# Shaping a minibinder against a cyclic nucleotide-binding protein

We began with a helical minibinder of 76 residues, lying against a largely hydrophobic surface of a bacterial cyclic nucleotide-binding domain-containing protein.

The target sequence: MFFDNLERSELEKIERVGVLKSFKAGECIINEGDSGRSFSIILAGEVEVSKKMPGGHHKVLVDLKEFDVVGELGFFGVKSRSATVTAKTDCEILEFDNIKFEDFVAVRPVVGMKIYKNMAKVLAERLASNDATLMNTIVWALGQPNNLAIDHDINIRLTPEESSSG

The starting design: MDFIEYVREPLKDNPEALKEFDQLVEAGQKLKKNKSREQRKIIALLFAVPLYEKFEPIVNAKEFFKYMIEFLKKVQ

The two are predicted to dock like this:
Amino acid sequence: MFFDNLERSELEKIERVGVLKSFKAGECIINEGDSGRSFSIILAGEVEVSKKMPGGHHKVLVDLKEFDVVGELGFFGVKSRSATVTAKTDCEILEFDNIKFEDFVAVRPVVGMKIYKNMAKVLAERLASNDATLMNTIVWALGQPNNLAIDHDINIRLTPEESSSG
Amino acid sequence: MDFIEYVREPLKDNPEALKEFDQLVEAGQKLKKNKSREQRKIIALLFAVPLYEKFEPIVNAKEFFKYMIEFLKKVQ
């Protein structure tokens, strides 16, 4: 999902920008409150997202799996981690420094567009699974009822001349 | 100039594209209602990324991503 539609040469280049990290079940990947200078893609295993509640207990918010994104809010300028991410199983992640990733995509607009679109799809599916009203509104906004495959129809909703030329 | 203005400016000579753009912006504002700051940033990404493909690169993909990233960081 996150790596969808990347050519082999593109995938090899983006993999070099990331740092592969391994975690054993029970290890903390992201601590709530830490500074957020990176985001990560789950390559193998499952993780648990939780927040600390009054009294010191943790509330589980969601479980994430292969090809889900964690720490993405640091990419959007949120300074501190909003939740804790813990490995539920043995995990491998690919960690991207936000600045290095931005520099990489800035000179590679085709690759950058593919990656940002894939990130949007991953995050949209996460939002949709937690809010049916949000899901319906996202589908309406993107112009494709009952479908999150947004990349094939966005150009069609412009003027007929632009659609026919593309 | 901010990201919304940046994307809108090339559309000014195309009334149907402007109408579609303005409707998309309005839909995004409605989606962000009663959402956390985190969810609002994700929603902003969902609308910003298709704009590149939908309206074609106007001048420079590097400029588009610069404006988009700044926009996403400023979303409250």

Every structure and every change in binding here came from computation, with nothing measured at the bench.

The binder's third helix ran along the target from F76 and L123 toward Y116 and M113. Its fourth helix covered target P109, Y116 and F76, while its second reached L134, I138 and A141. Binder E53 and K73 formed salt bridges with target K117 and E102. We compared each candidate with the template, meaning the best design up to that point.

## K41F

Under K41F, the predicted interface became neither stronger nor weaker. The lysine, in the third helix, had touched target F76 and V78 and hydrogen-bonded to the F76 backbone. Phenylalanine gave up that bond but added target L73, while the pose shifted and binder L45 lost F76. Gains and losses may have cancelled, and we kept lysine.

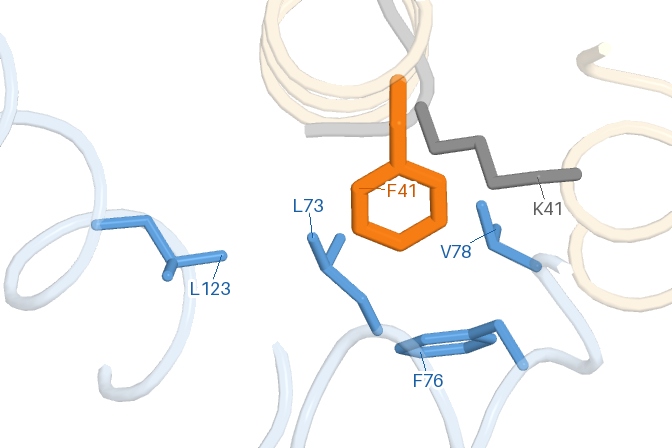
K41F beside target L73, F76, V78 and L123, with the old side chain gray, the new one orange and target residues blue. Each close-up shows one of several predicted models, with close polar atoms joined by dashes; the text goes by what most predictions agree on, which may be fewer bonds.

## L72K

The L72K candidate was built from the same template and was predicted to be a far weaker binder. The leucine, in the fourth helix, had rested against target F76. With lysine, the complex could not be placed reliably. A charge was probably a poor partner for that aromatic patch, and leucine stayed.

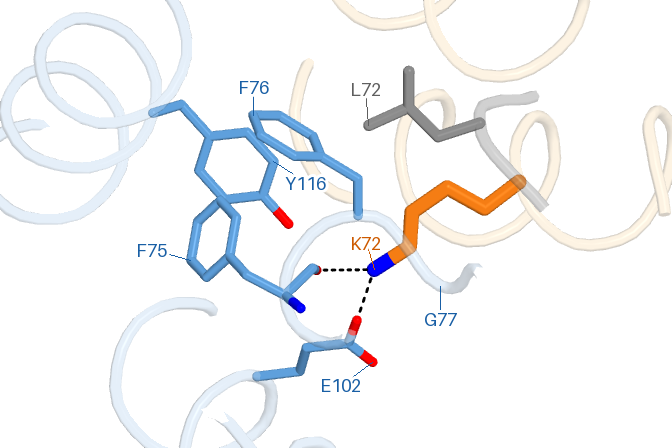
L72K with target F75, F76, G77, E102 and Y116.

## V49W and F65I

The V49W and F65I candidate performed worse than the template in the prediction. Binder V49 had met target Y116 and K117, while F65 spanned P109, G112, M113 and Y116. No dependable pose emerged. Tryptophan may have crowded one site, or isoleucine underfilled the other, and we kept neither.

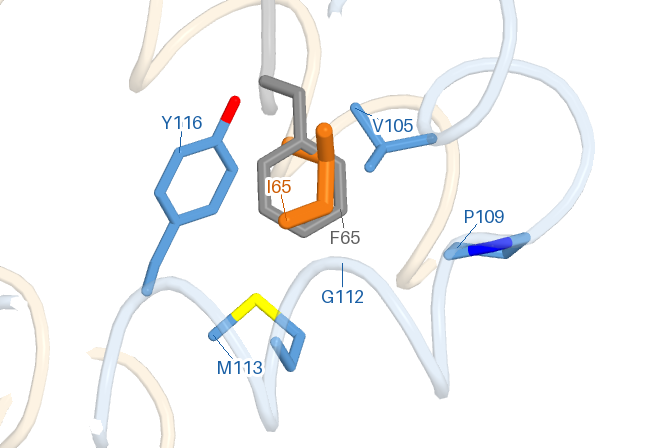
F65I with target V105, P109, G112, M113 and Y116.

## E20K and L72Y

Relative to the template, E20K with L72Y seemed to strongly disfavor the modelled complex. Binder E20, in the second helix, had no stable contact, whereas L72 lay on target F76. The pose became uncertain and both were dropped. Tyrosine's bulk and hydroxyl made it the likelier culprit, though the charge reversal could have contributed.

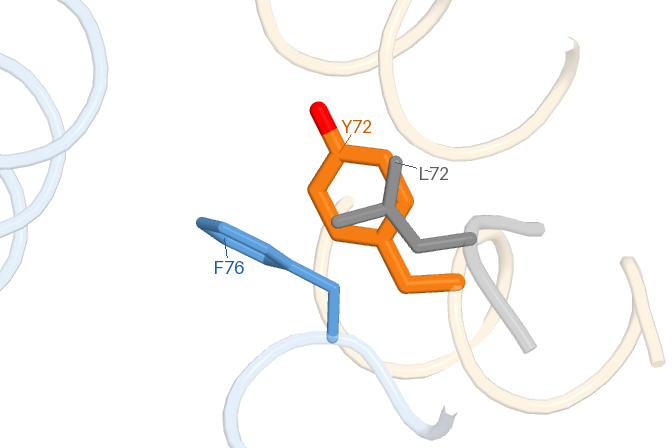
L72Y next to target F76.

## E38K and V49N

The E38K and V49N candidate lost on predicted affinity. Binder E38, early in the third helix, had touched target L73 and hydrogen-bonded to S82. Lysine could not accept such a bond, and asparagine put a polar amide where valine had met target Y116. Either might explain the unresolved pose, and the template stood.

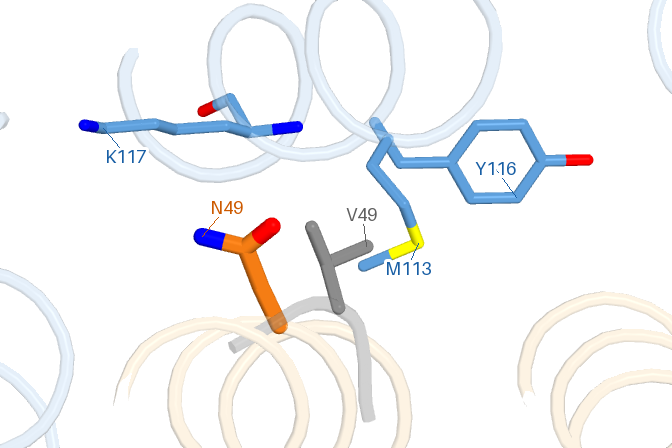
V49N with target M113, Y116 and K117.

## Q39P

When the binder underwent Q39P, its complex was expected to form far less readily. The glutamine had leaned on target L127, and the candidate found no convincing placement. Proline lacks a backbone amide hydrogen and may have distorted the start of the third helix. We kept glutamine.

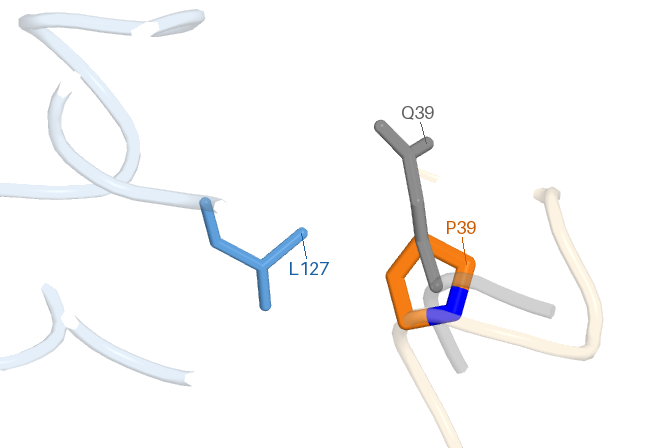
Q39P near target L127, with the candidate laid onto the earlier design's pose.

## E38V and L72H

Under E38V and L72H, the computed interface became much weaker. Valine could not make glutamate's hydrogen bond to target S82, and histidine brought a polar ring to the site facing target F76. The binding mode was uncertain, and both were discarded. Every replacement of binder L72 had been more polar, suggesting a need for hydrophobicity, although only lysine was tested alone.

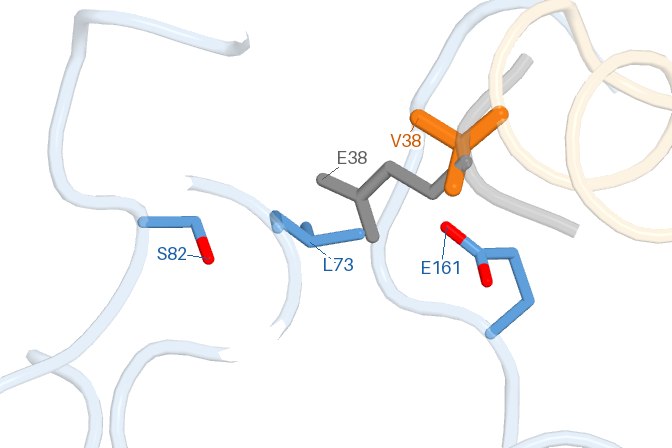
E38V with target L73, S82 and E161.

## A27M and L46I

The candidate built with A27M and L46I was predicted to be the stronger binder. Alanine, in the second helix, had only grazed target W140 and A141, whereas methionine reached T137 and W140. In the third helix, isoleucine kept target A124 and I138 but exchanged A120 for L142. The pose shifted, and binder I43 picked up target L127.

Better hydrophobic packing plausibly helped, though we could not credit either substitution separately. Both entered the template.

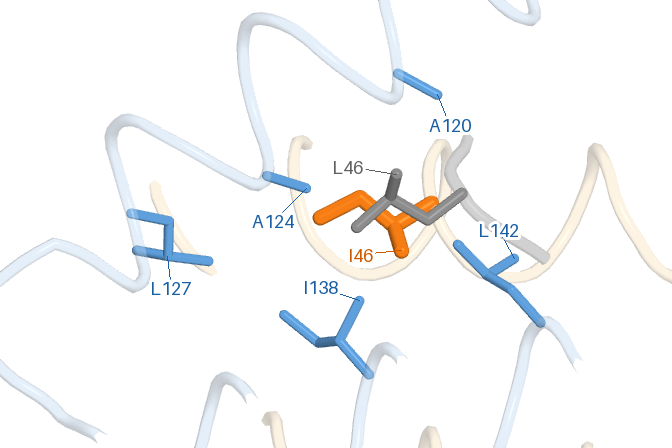
L46I with target A120, A124, L127, I138 and L142.

## M27Y

The M27Y candidate performed on par with the new template in the prediction. Tyrosine held no lasting contact where methionine had met target T137 and W140. As the pose moved, binder L31 lost target T137 and binder F47 lost A141. The tie suggested that these contacts were dispensable, and methionine remained.

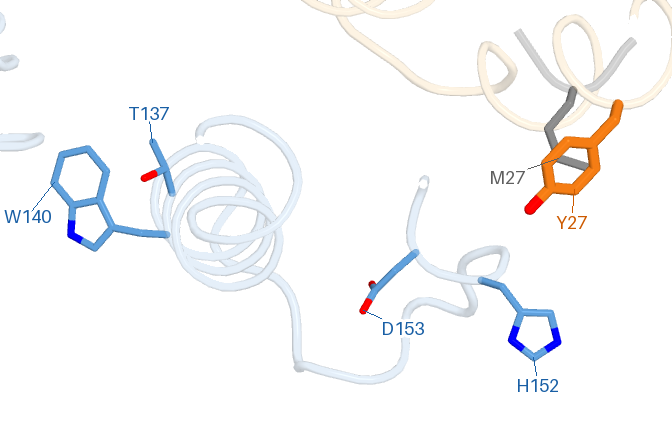
M27Y with target T137, W140, H152 and D153.

## L45F and M68K

Relative to the template, L45F with M68K appeared to sharply disfavor the computed complex. Binder L45 had nestled among target F76, M119 and A120, and M68 against Y116. No trustworthy pose remained. A larger ring could have crowded the first site, or a charge disrupted the second. Neither was retained.

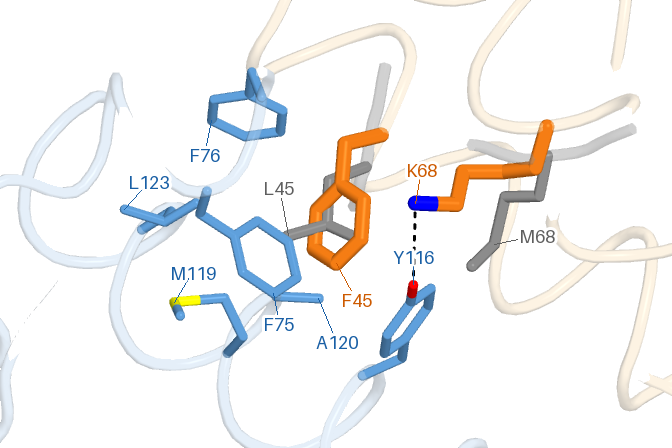
L45F and M68K with target F75, F76, Y116, M119, A120 and L123.

## A61V

The A61V candidate won on predicted affinity. In the fourth helix, alanine had touched target P109, and valine extended to V110 as well. The pose adjusted so that binder K62 met target P109, F64 met M113 and F65 met V105, while binder I69 lost target F75 and K73 lost G77. A little more hydrophobic bulk apparently seated this helix better, and valine joined the template.

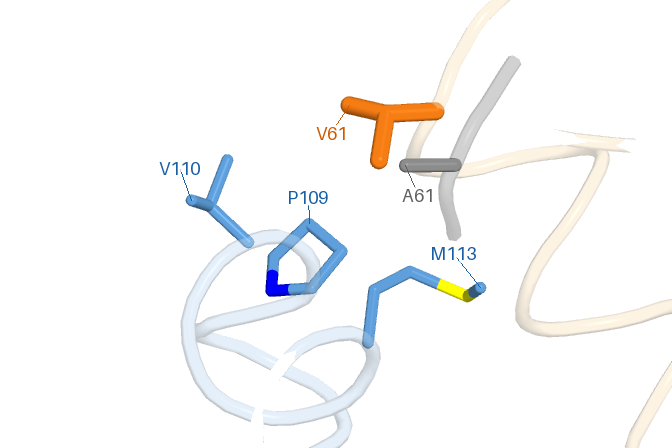
A61V with target P109, V110 and M113.

## E53I

With E53I, the complex was expected to form much less readily. The glutamate, in the third helix, had made a salt bridge with target K117. Isoleucine touched K117 and L142 but offered no charge, and in the shifted pose target A141 met binder P50 instead of F47. Nonpolar contact apparently could not replace the ion pair, so glutamate stayed.

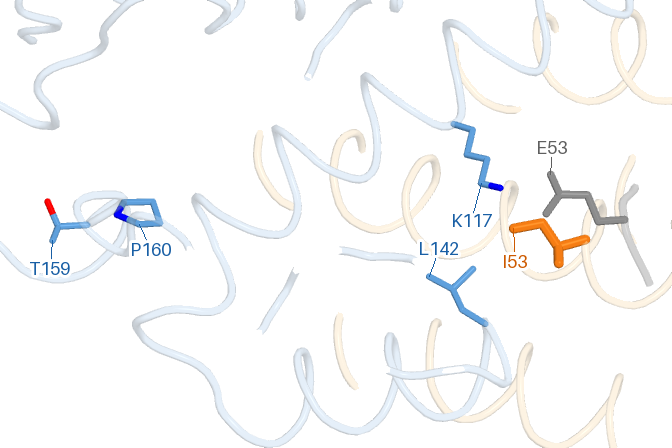
E53I with target K117, L142, T159 and P160.

## K54N

Under K54N, the modelled interface became weaker. The lysine, late in the third helix, had no persistent target contact. Asparagine brushed target N147 and I150, and the pose moved to bring binder P50 against target A141. These contacts did not explain the decline. The template was unchanged.

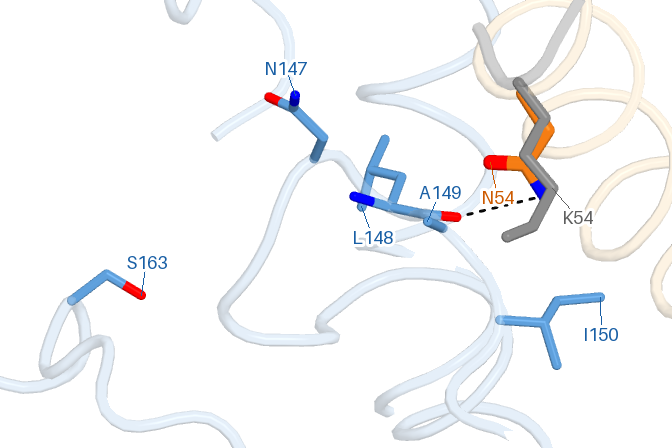
K54N with target N147, L148, A149, I150 and S163.

## K62E

The K62E candidate was predicted to bind neither more strongly nor more weakly than its template. Both side chains touched target P109 from the fourth helix. That contact probably used the carbon stem they share, making the charge unimportant. We kept lysine.

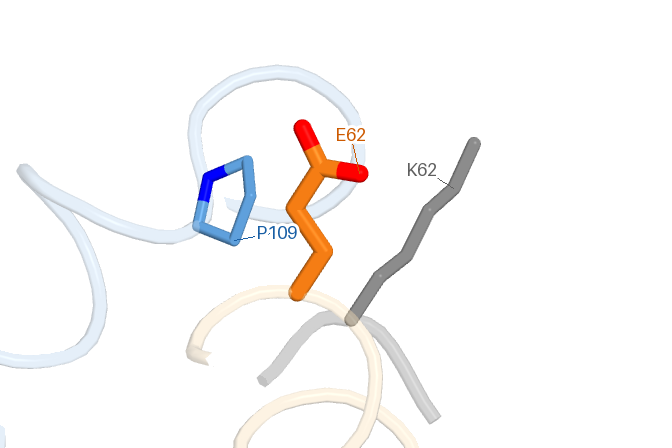
K62E next to target P109.

## I46K and K62Q

The I46K and K62Q candidate performed far worse than the template in the prediction. Binder I46 had fitted against target A124 and I138, and K62 against P109, but now the complex had no credible pose. Since position 62 had tolerated a charge reversal, lysine in the hydrophobic site at 46 was the likelier cause. Both were set aside.

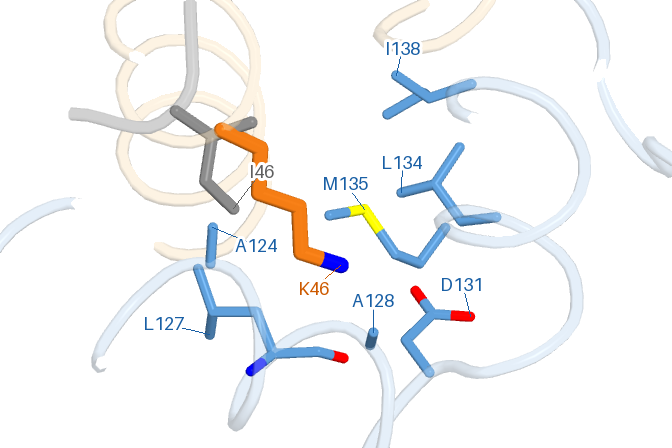
I46K with target A124, L127, A128, D131, L134, M135 and I138.

## F47L and K54R

Relative to the template, F47L with K54R seemed to favor the modelled complex. In the third helix, phenylalanine had touched target A141, whereas leucine met L142. Arginine skimmed target N146 and L148, where lysine had held no contact. The pose shifted, with binder M27 leaving target T137 and W140, and Q39 leaving L127.

Leucine may have fitted better, or arginine's reach may have helped, but the contacts gave no clear answer. Both were carried forward.

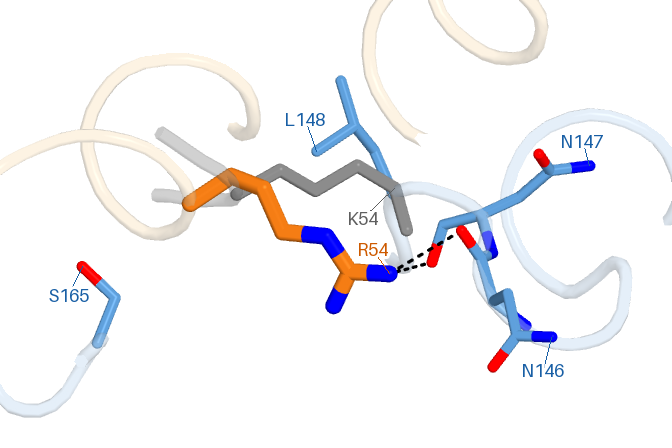
K54R with target N146, N147, L148 and S165, with the old binder laid onto the new pose.

## I42Q

The I42Q candidate lost heavily on predicted affinity. The isoleucine, in the third helix, had sat against target F76 and L123. Glutamine instead hydrogen-bonded to target E72 and touched L73 and L127. In the altered pose, binder L24, M27 and E38 gained contacts, but L47 lost target L142 and F65 lost P109. The new contacts apparently could not repay the lost hydrophobic packing, and isoleucine stayed.

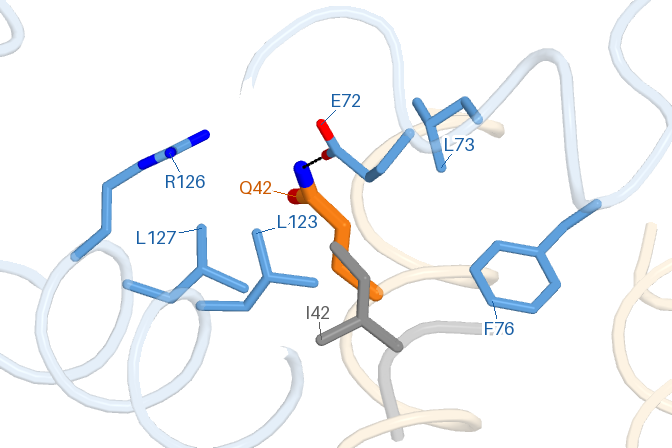
I42Q with target E72, L73, F76, L123, R126 and L127.

## The resulting design

The best design carried A27M, L46I, F47L, K54R and A61V. It was predicted to bind far better than the start, with a confidently modelled interface.

Its sequence: MDFIEYVREPLKDNPEALKEFDQLVEMGQKLKKNKSREQRKIIALILAVPLYERFEPIVNVKEFFKYMIEFLKKVQ

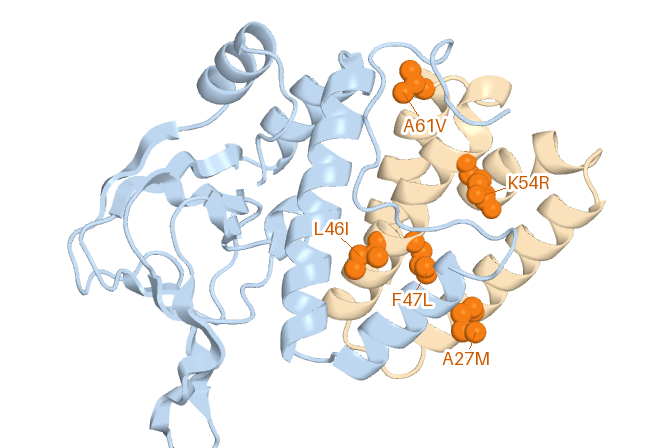
The whole final complex, with the target pale blue, the binder pale orange and side chains that differ from the start as orange spheres.

## What this target wants

The predictions favored a hydrophobic face on the binder's third helix: I42 against target F76 and L123, L45 against F76 and M119, I46 against A124 and M135, L47 against L142, and V49 against Y116. On the fourth helix, they favored keeping aromatic F65 over target P109 and M113, with nonpolar M68 and L72 against Y116. The evidence for positions 45, 46, 47, 49, 65 and 68 came only from paired substitutions.

They also favored an acidic residue at binder position 53, facing target K117, and valine over alanine at 61, although that valine held no steady contact in the final pose. Binder positions 27, 41 and 62 tolerated the alternatives tried singly.

The predictions argued against polar or charged side chains at binder positions 42, 72 and probably 46, proline at 39, and asparagine at 54. Overall, they favored modest adjustments of hydrophobic shape that left the salt bridge to target K117 intact.